Interviewer: The target is an HTH domain protein, and the binder is a nanobody.
Target sequence: MGSPGRKPTVADEDILAVFRQASDPVLTTQEVSNELEIGHRGTFDRLKKLVEMDDLSMKKVGDTGAVWWYPAALRNKYQS
Starting binder sequence: EVQLVESGGGLVQAGGSLRLSCVASGITLDLDPMAWYRQPPGNERDWVATIIDDEPFIADSVKGRFTVSRDNAKNTLYLQMNSLEPEDTATYYCWDYAGEIWGQGTLVTVSS

Predicted starting complex, target first:
Amino acid sequence: MGSPGRKPTVADEDILAVFRQASDPVLTTQEVSNELEIGHRGTFDRLKKLVEMDDLSMKKVGDTGAVWWYPAALRNKYQS
Amino acid sequence: EVQLVESGGGLVQAGGSLRLSCVASGITLDLDPMAWYRQPPGNERDWVATIIDDEPFIADSVKGRFTVSRDNAKNTLYLQMNSLEPEDTATYYCWDYAGEIWGQGTLVTVSS
């Protein structure tokens, strides 16, 4: 590693809050990563776990990309 | 070699209507998340509407005036804009979330 450093533990609720606060319903991995100060690969792994837990939904983009959205937050915001 | 091509922009008087089209080539838009964004002159890009599967989501600022739809047989996304106001003046962009592809944009100018 070229530079020392540690990142604080980012909770699942911190990640979900990114989606609740976003104006756009659908985010790329990079957009989420930018808000959390987690690297792109780490963000992807965390988001994928949230999809496995049925909190988020995703669609794969090519070989290495994905887009993500939070259905419960969208329904709360736009259906009530 | 994926391309999105918007059309339907132009100059319209306040209260008027326009329908924007976004034709995709090189991909099939079947159920992919798609969006319309707009960039007013001198301002940042704003989200306008998104369609996920067959469920639309519309920004509050245009709810009741704009609708989003698509015709998968024609590989085309639409934005119907009614009751246009000068504040709707912007370049409107089609966005394919899955392809991370913008169209070239189509300018809508609403005069008072």
The structures, and the effect of each sequence change, are inferred from how a structure prediction model rates the interface; none of it is measured. Take Pro56Thr first. Does this variant retain, exceed or fall short of the predicted binding of the starting design?

Designer: It is predicted to exceed it. Residue 56, counting straight along the chain, lies in the binder's CDR2. Neither the old proline nor the new threonine holds a steady contact with the target, so the contacts don't explain the gain. Thr56 joins the working design.

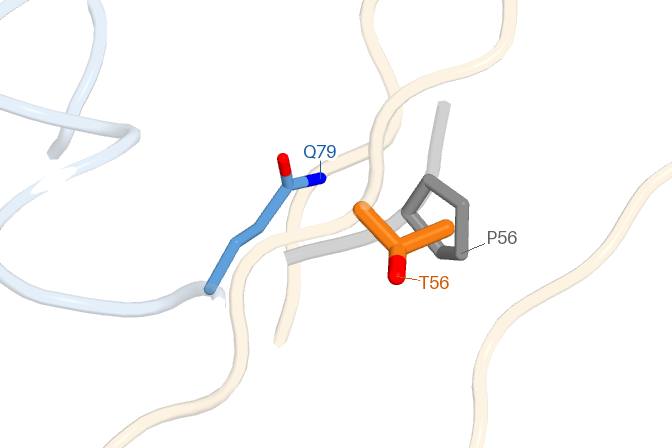
Binder replacement Pro56Thr near target Gln79, with the old side chain in gray, the new one in orange and the target's residues in blue. The close-ups each come from a single predicted structure, whose polar contacts are dashed; the text follows the consensus of the predictions, so the two can differ.

Interviewer: Next is Leu31Asp + Pro33Tyr, both in CDR1. Is it true, as my colleague thinks, that this variant binds the target more poorly than the working design?

Designer: Yes, your colleague is right as far as the prediction goes, and the drop is large. Before the change, Leu31 only grazes the target's Lys59, and Pro33 lightly touches Val26, Lys59 and Trp69. The variant has no reliably modelled pose, so there are no new contacts to read. Tyrosine is much bulkier than proline and may not fit at 33, but the pair can't be separated. Neither replacement is kept.

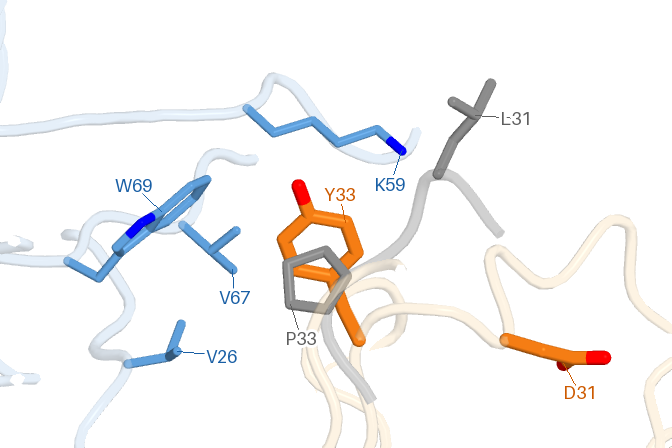
Binder replacements Leu31Asp and Pro33Tyr, with target Val26, Lys59, Val67 and Trp69.

Interviewer: If you tried Phe57Leu + Glu100Tyr in the working design, what would you anticipate for binding?

Designer: A predicted decline. In CDR2, Phe57 packs against the target's Leu74 and Tyr78, while Leu57 rests on Pro25 instead. Nearby, the binder's Trp47 loses Tyr78 and Thr50 loses Pro25, though Glu55 gains a hydrogen bond to Trp69. Position 100, in CDR3, has no steady contact before or after. The thinner packing around Tyr78 may be part of the cost, but the pair leaves that unproven. The working design stays as it was.

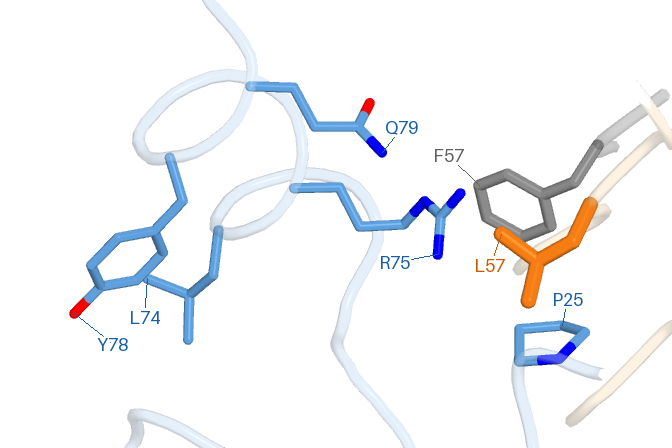
Binder replacement Phe57Leu, with target Pro25, Leu74, Arg75, Tyr78 and Gln79.

Interviewer: Would Ile52Val + Phe57Tyr, both in CDR2, be a gain or a loss?

Designer: A loss, by the prediction. In the working design Ile52 packs against the target's Val26 and Trp69, and Phe57 against Leu74 and Tyr78. The variant's pose is too uncertain to show what replaces those contacts. Tyrosine's added hydroxyl may suit greasy Leu74 less well, but nothing here separates the two replacements. Both are dropped.

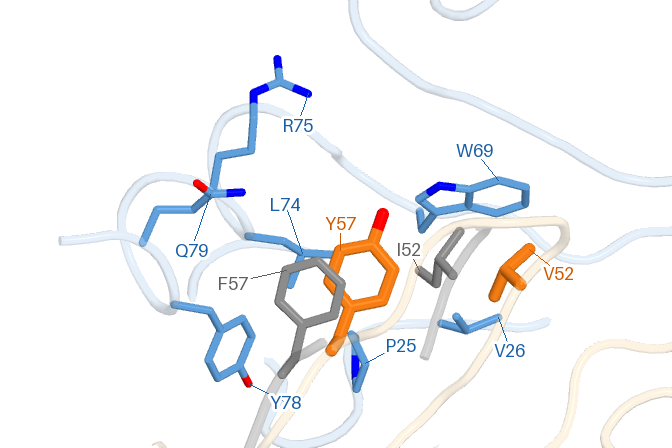
Binder replacements Ile52Val and Phe57Tyr, with target Pro25, Val26, Trp69, Leu74, Arg75, Tyr78 and Gln79.

Interviewer: Phe57Leu comes up again, now as Pro33Val + Phe57Leu. Does the variant retain, exceed or fall short of the working design's binding?

Designer: It is expected to exceed it. Pro33 made only light contacts, whereas Val33 packs firmly against the target's Lys59, Val61 and Val67. Leu57 settles on Pro25 and Arg75, giving up Leu74 and Tyr78. The whole pose shifts: Asp30's side chain now hydrogen-bonds to the backbone of Gly62, and Asp32 and Asp53 pack on Lys59. In exchange, Trp47 loses Tyr78, Thr50 loses Pro25 and Tyr97 loses Asp24. A greasy valine beside two target valines is a plausible source of the gain, though the replacements came together. Val33 and Leu57 are both carried forward.

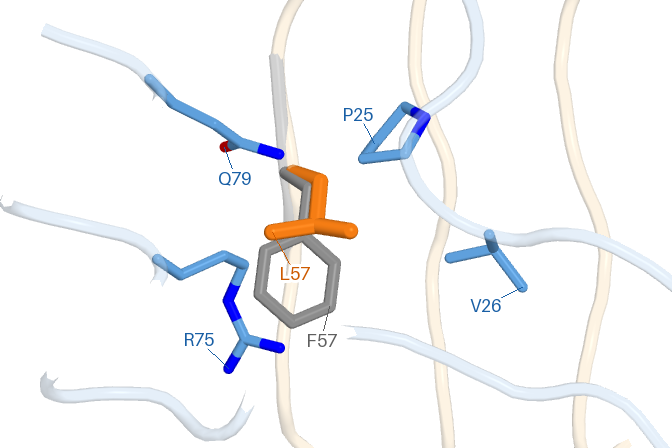
Binder replacement Phe57Leu, with the old binder laid onto the new pose and target Pro25, Val26, Arg75 and Gln79 drawn.

Interviewer: Now Ile52Val by itself. My colleague thinks it binds more poorly than the working design. Is that true?

Designer: Yes, the prediction agrees with your colleague. Val52 still packs on the target's Trp69, as Ile52 did, but Asp30 loses its hydrogen bond to the backbone of Gly62. Valine is slightly smaller than isoleucine, so it may cover the tryptophan less fully. Ile52 stays.

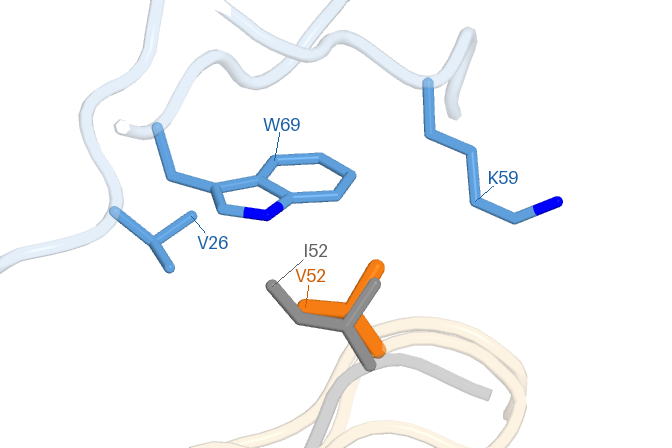
Binder replacement Ile52Val, with target Val26, Lys59 and Trp69.

Interviewer: If you tried Asp32Pro + Thr50Phe, what outcome would you anticipate?

Designer: A decline, according to the model. Asp32, in CDR1, forms a salt bridge with the target's Lys59; Pro32 still packs there but carries no charge. In CDR2, Phe50 reaches Pro25 as well as the Val26 that Thr50 already touched. The pose shifts, and Trp47's side chain gains a hydrogen bond to the backbone of Ser23, while Asp30 loses its bond to Gly62. The binder's Asp46 also ends up close to the target's Asp24, and that pairing of like charges may hurt. The working design is unchanged.

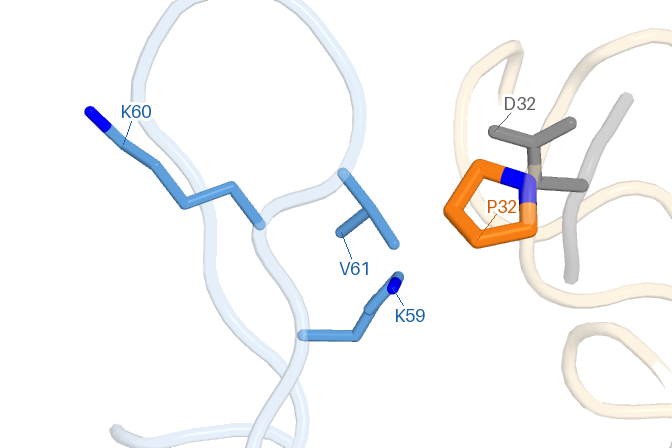
Binder replacement Asp32Pro, with target Lys59, Lys60 and Val61.

Interviewer: Would Asp30Phe + Ala98Ile be a gain or a loss for binding?

Designer: A predicted loss. Phe30 packs on the target's Val61 but gives up Asp30's hydrogen bond to the backbone of Gly62. Ile98, in CDR3, stays on Val61 just as Ala98 did. Trp47 gains Ser23 and Tyr97 gains Asp24, yet Val33 loses Val61. Two larger side chains may be crowding Val33 away from that spot. Neither is kept.

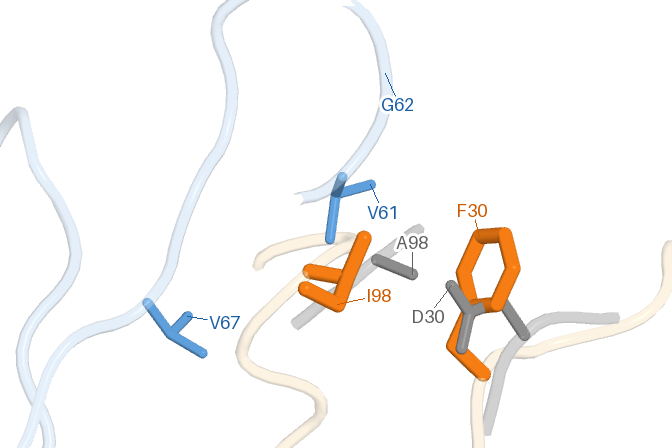
Binder replacements Asp30Phe and Ala98Ile, with target Val61, Gly62 and Val67.

Interviewer: Determine for me whether Glu100Gln retains, exceeds or falls short of the working design's binding.

Designer: It retains it, on the prediction. Glu100 has no steady partner on the target, and Gln100 merely grazes Thr28. A side chain with so little contact probably has little influence either way. With no clear gain, Glu100 remains for now.

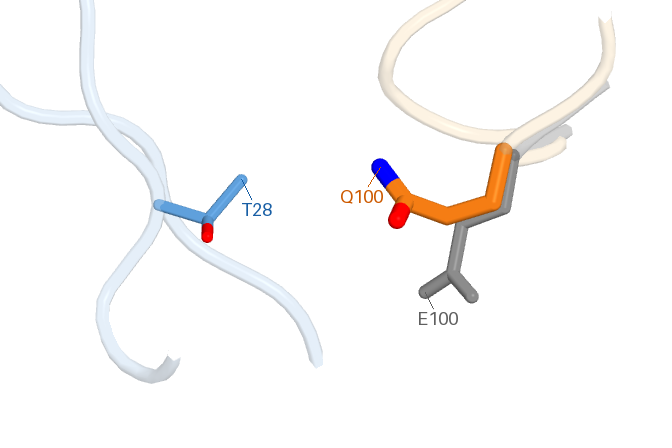
Binder replacement Glu100Gln, with target Thr28.

Interviewer: Then Asp32Asn + Leu57Gly. Is my colleague right that this one binds more poorly than the working design?

Designer: No, binding is predicted to be comparable. Asn32 loses both the salt bridge and the packing with the target's Lys59, and Gly57 swaps Pro25 and Arg75 for a faint touch on Leu74. Asp30's bond to Gly62 goes too. But the pose shifts: Ile51 now packs on Tyr78, Ile52 on Leu74, and the backbones of Asp54 and Tyr78 hydrogen-bond. Those new contacts may offset the lost ones. The working design keeps Asp32 and Leu57.

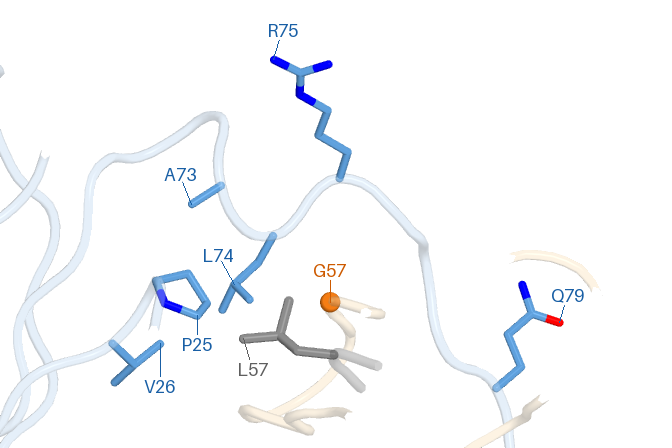
Binder replacement Leu57Gly, with target Pro25, Val26, Ala73, Leu74, Arg75 and Gln79.

Interviewer: If you tried Asp32Gln + Val33Leu, what would you anticipate?

Designer: A large predicted decline. Gln32 only brushes the target's Lys59, with no charge to pair with it. Leu33 keeps Lys59 but loses Val61 and Val67. As the pose shifts, Asp30 loses Gly62, Asp53 loses Lys59 and Tyr97 loses Val67; the one new contact is Leu57 on Leu74. Leucine is larger than valine and may not fit the same space, though the pair doesn't isolate it. Both are dropped.

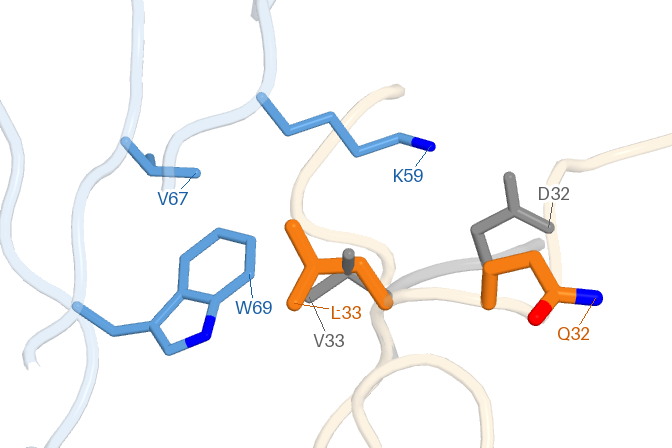
Binder replacements Asp32Gln and Val33Leu, with the old binder laid onto the new pose and target Lys59, Val67 and Trp69 drawn.

Interviewer: Would Tyr97Thr, in CDR3, be a gain or a loss?

Designer: A loss, and a large one in the prediction. Tyr97 packs on the target's Val26 and Val67; Thr97 reaches only Val67. Over in CDR1, Asp30 loses its bond to Gly62 and Asp32 loses both its packing and its salt bridge with Lys59. Threonine lacks the broad aromatic ring that covered both valines, which probably matters here. Tyr97 stays.

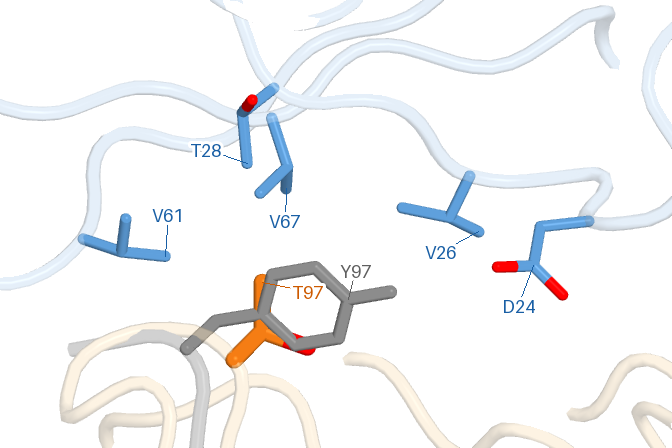
Binder replacement Tyr97Thr, with target Asp24, Val26, Thr28, Val61 and Val67.

Interviewer: Back to CDR2 with Thr50Ser + Ile52Glu. Does it retain, exceed or fall short of the working design's binding?

Designer: It is predicted to fall far short. Thr50 packs on the target's Val26 and Ile52 on Trp69, but the variant has no dependable pose to compare. A charged glutamate is a poor match for the greasy surface Ile52 covers, which may be the main problem, although Thr50Ser came along with it. The working design is unchanged.

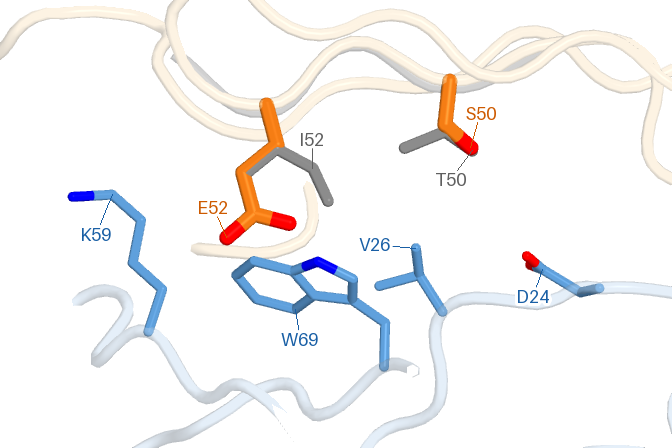
Binder replacements Thr50Ser and Ile52Glu, laid onto the earlier design's pose, with target Asp24, Val26, Lys59 and Trp69.

Interviewer: Glu100Gln returns, this time as Glu55Met + Glu100Gln. Is it true, as my colleague thinks, that this binds more poorly than the working design?

Designer: No, it is predicted to bind more strongly. Glu55, in CDR2, only skims the target's Trp69 and Ala72, while Met55 packs on Trp69 and Tyr78. Gln100 again just grazes Thr28. With the shifted pose, Trp47 packs on Lys77, Leu57 adds Leu74, and the backbones of Thr56 and Gln79 hydrogen-bond. Since Glu100Gln alone made no clear difference, the greasy methionine against two aromatic residues is the likelier source. The working design now carries both Met55 and Gln100.

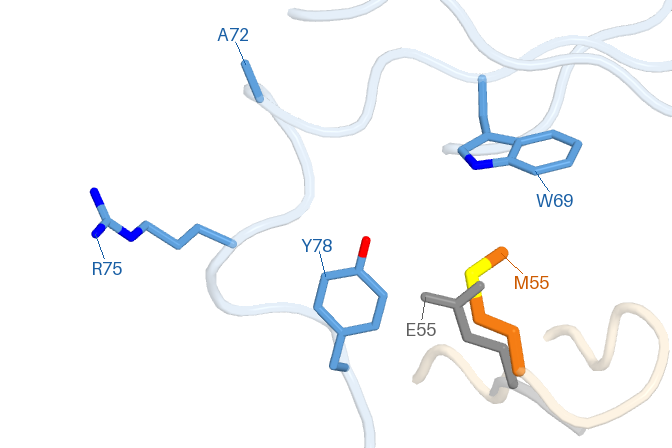
Binder replacement Glu55Met, with target Trp69, Ala72, Arg75 and Tyr78.

Interviewer: If you tried Tyr97Thr + Ala98Pro, what would you anticipate for binding?

Designer: A steep decline, by the prediction. Thr97 has only faint contact with the target's Val26, Thr28 and Val67, while Pro98 packs on Val61 as Ala98 did. Asp30 again loses Gly62, and Asp32 loses Lys59 entirely. The missing aromatic ring is the likely culprit, since Tyr97Thr alone also fell sharply. Neither replacement is kept.

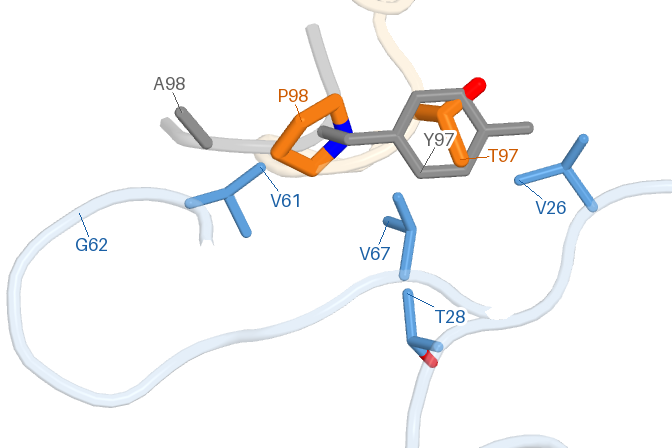
Binder replacements Tyr97Thr and Ala98Pro, with target Val26, Thr28, Val61, Gly62 and Val67.

Interviewer: And Ile52Val + Ala98Pro: a gain or a loss?

Designer: Neither one, in the prediction. Val52 packs on the target's Val26 and Trp69, as Ile52 did, and adds Lys59. Pro98 holds Val61. Tyr97 gains Asp24, while Asp30 loses Gly62. The greasy contacts largely survive, which may be why binding holds level. The working design keeps Ile52 and Ala98.

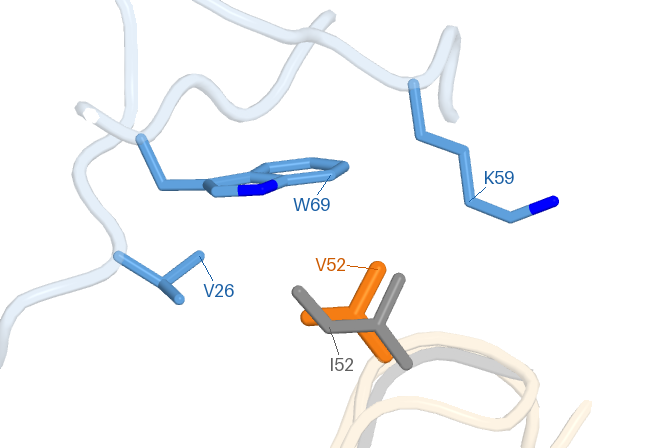
Binder replacement Ile52Val, with target Val26, Lys59 and Trp69.

Interviewer: Determine whether Met55Ser + Leu57Glu retains, exceeds or falls short of the working design's binding.

Designer: It falls far short, as predicted. Met55 packs on the target's Trp69 and Tyr78, and Leu57 on Pro25, Leu74 and Tyr78. The variant yields no trustworthy pose. Replacing two greasy side chains with a small polar one and a charged one probably suits this surface badly, though their shares can't be divided. Met55 and Leu57 stay.

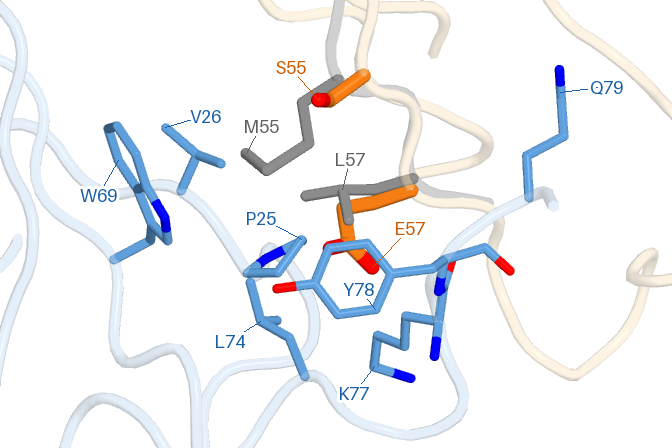
Binder replacements Met55Ser and Leu57Glu, laid onto the earlier design's pose, with target Pro25, Val26, Trp69, Leu74, Lys77, Tyr78 and Gln79.

Interviewer: What about Ile52Leu? My colleague expects poorer binding than the working design.

Designer: The prediction disagrees: binding is comparable. Leu52 packs on the same target residues as Ile52, Val26 and Trp69, and Ile58 gains Gln79. Asp30 loses Gly62 and Asp32 loses Lys59. Leucine matches isoleucine in size and greasiness, which may explain the level result. Ile52 is retained.

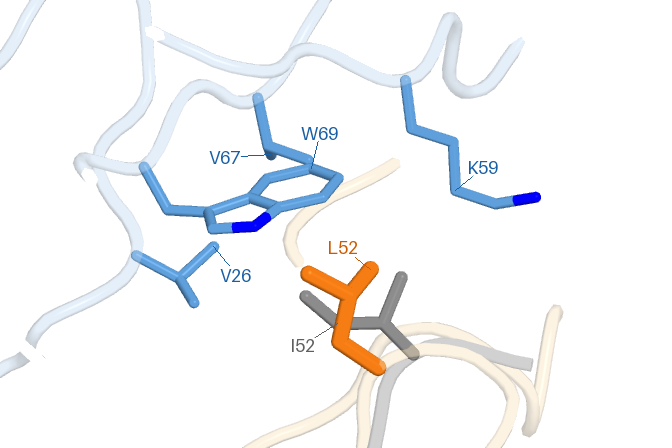
Binder replacement Ile52Leu, with target Val26, Lys59, Val67 and Trp69.

Interviewer: So which design is the overall best, and how does it differ from the start?

Designer: It is the one carrying Pro33Val, Glu55Met, Pro56Thr, Phe57Leu and Glu100Gln. It is predicted to bind far better than the starting design, with moderate confidence in the modelled interface.
Final binder sequence: EVQLVESGGGLVQAGGSLRLSCVASGITLDLDVMAWYRQPPGNERDWVATIIDDMTLIADSVKGRFTVSRDNAKNTLYLQMNSLEPEDTATYYCWDYAGQIWGQGTLVTVSS

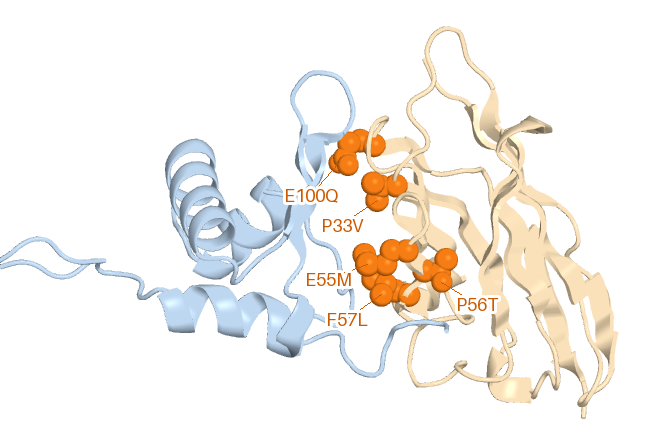
The whole final complex, with the target in pale blue, the binder in pale orange and the side chains that differ from the start as orange spheres.

Interviewer: What does this target want from a binder?

Designer: The predictions favor a greasy CDR2 surface over the target's Val26, Trp69, Leu74 and Tyr78. Position 52 wants isoleucine or leucine; valine is weaker alone, though level when paired with Ala98Pro. Methionine looks good at 55. Leucine serves at 57, but its value depends on its partners, and even glycine held level alongside Asp32Asn. Charge is best avoided at 52 and 57, with the caution that glutamate was only tried there in pairs.

In CDR3, Tyr97 is the clearest requirement: a large aromatic side chain over Val26 and Val67. Its neighbor at 98 can be alanine or, it seems, proline. In CDR1, a compact valine suits 33, near Val61 and Val67, while the pairs that brought in tyrosine or leucine fell sharply.

Lys59 invites negative charge, and Asp32 and Asp53 both form salt bridges with it in the final model. Still, the evidence at 32 is mixed: proline and glutamine came with losses, asparagine did not, and all were paired. Asp30's bond to Gly62 seems dispensable, since it vanishes in several variants that hold level. Position 100 matters little as glutamine, and the benefit of Thr56 remains unexplained.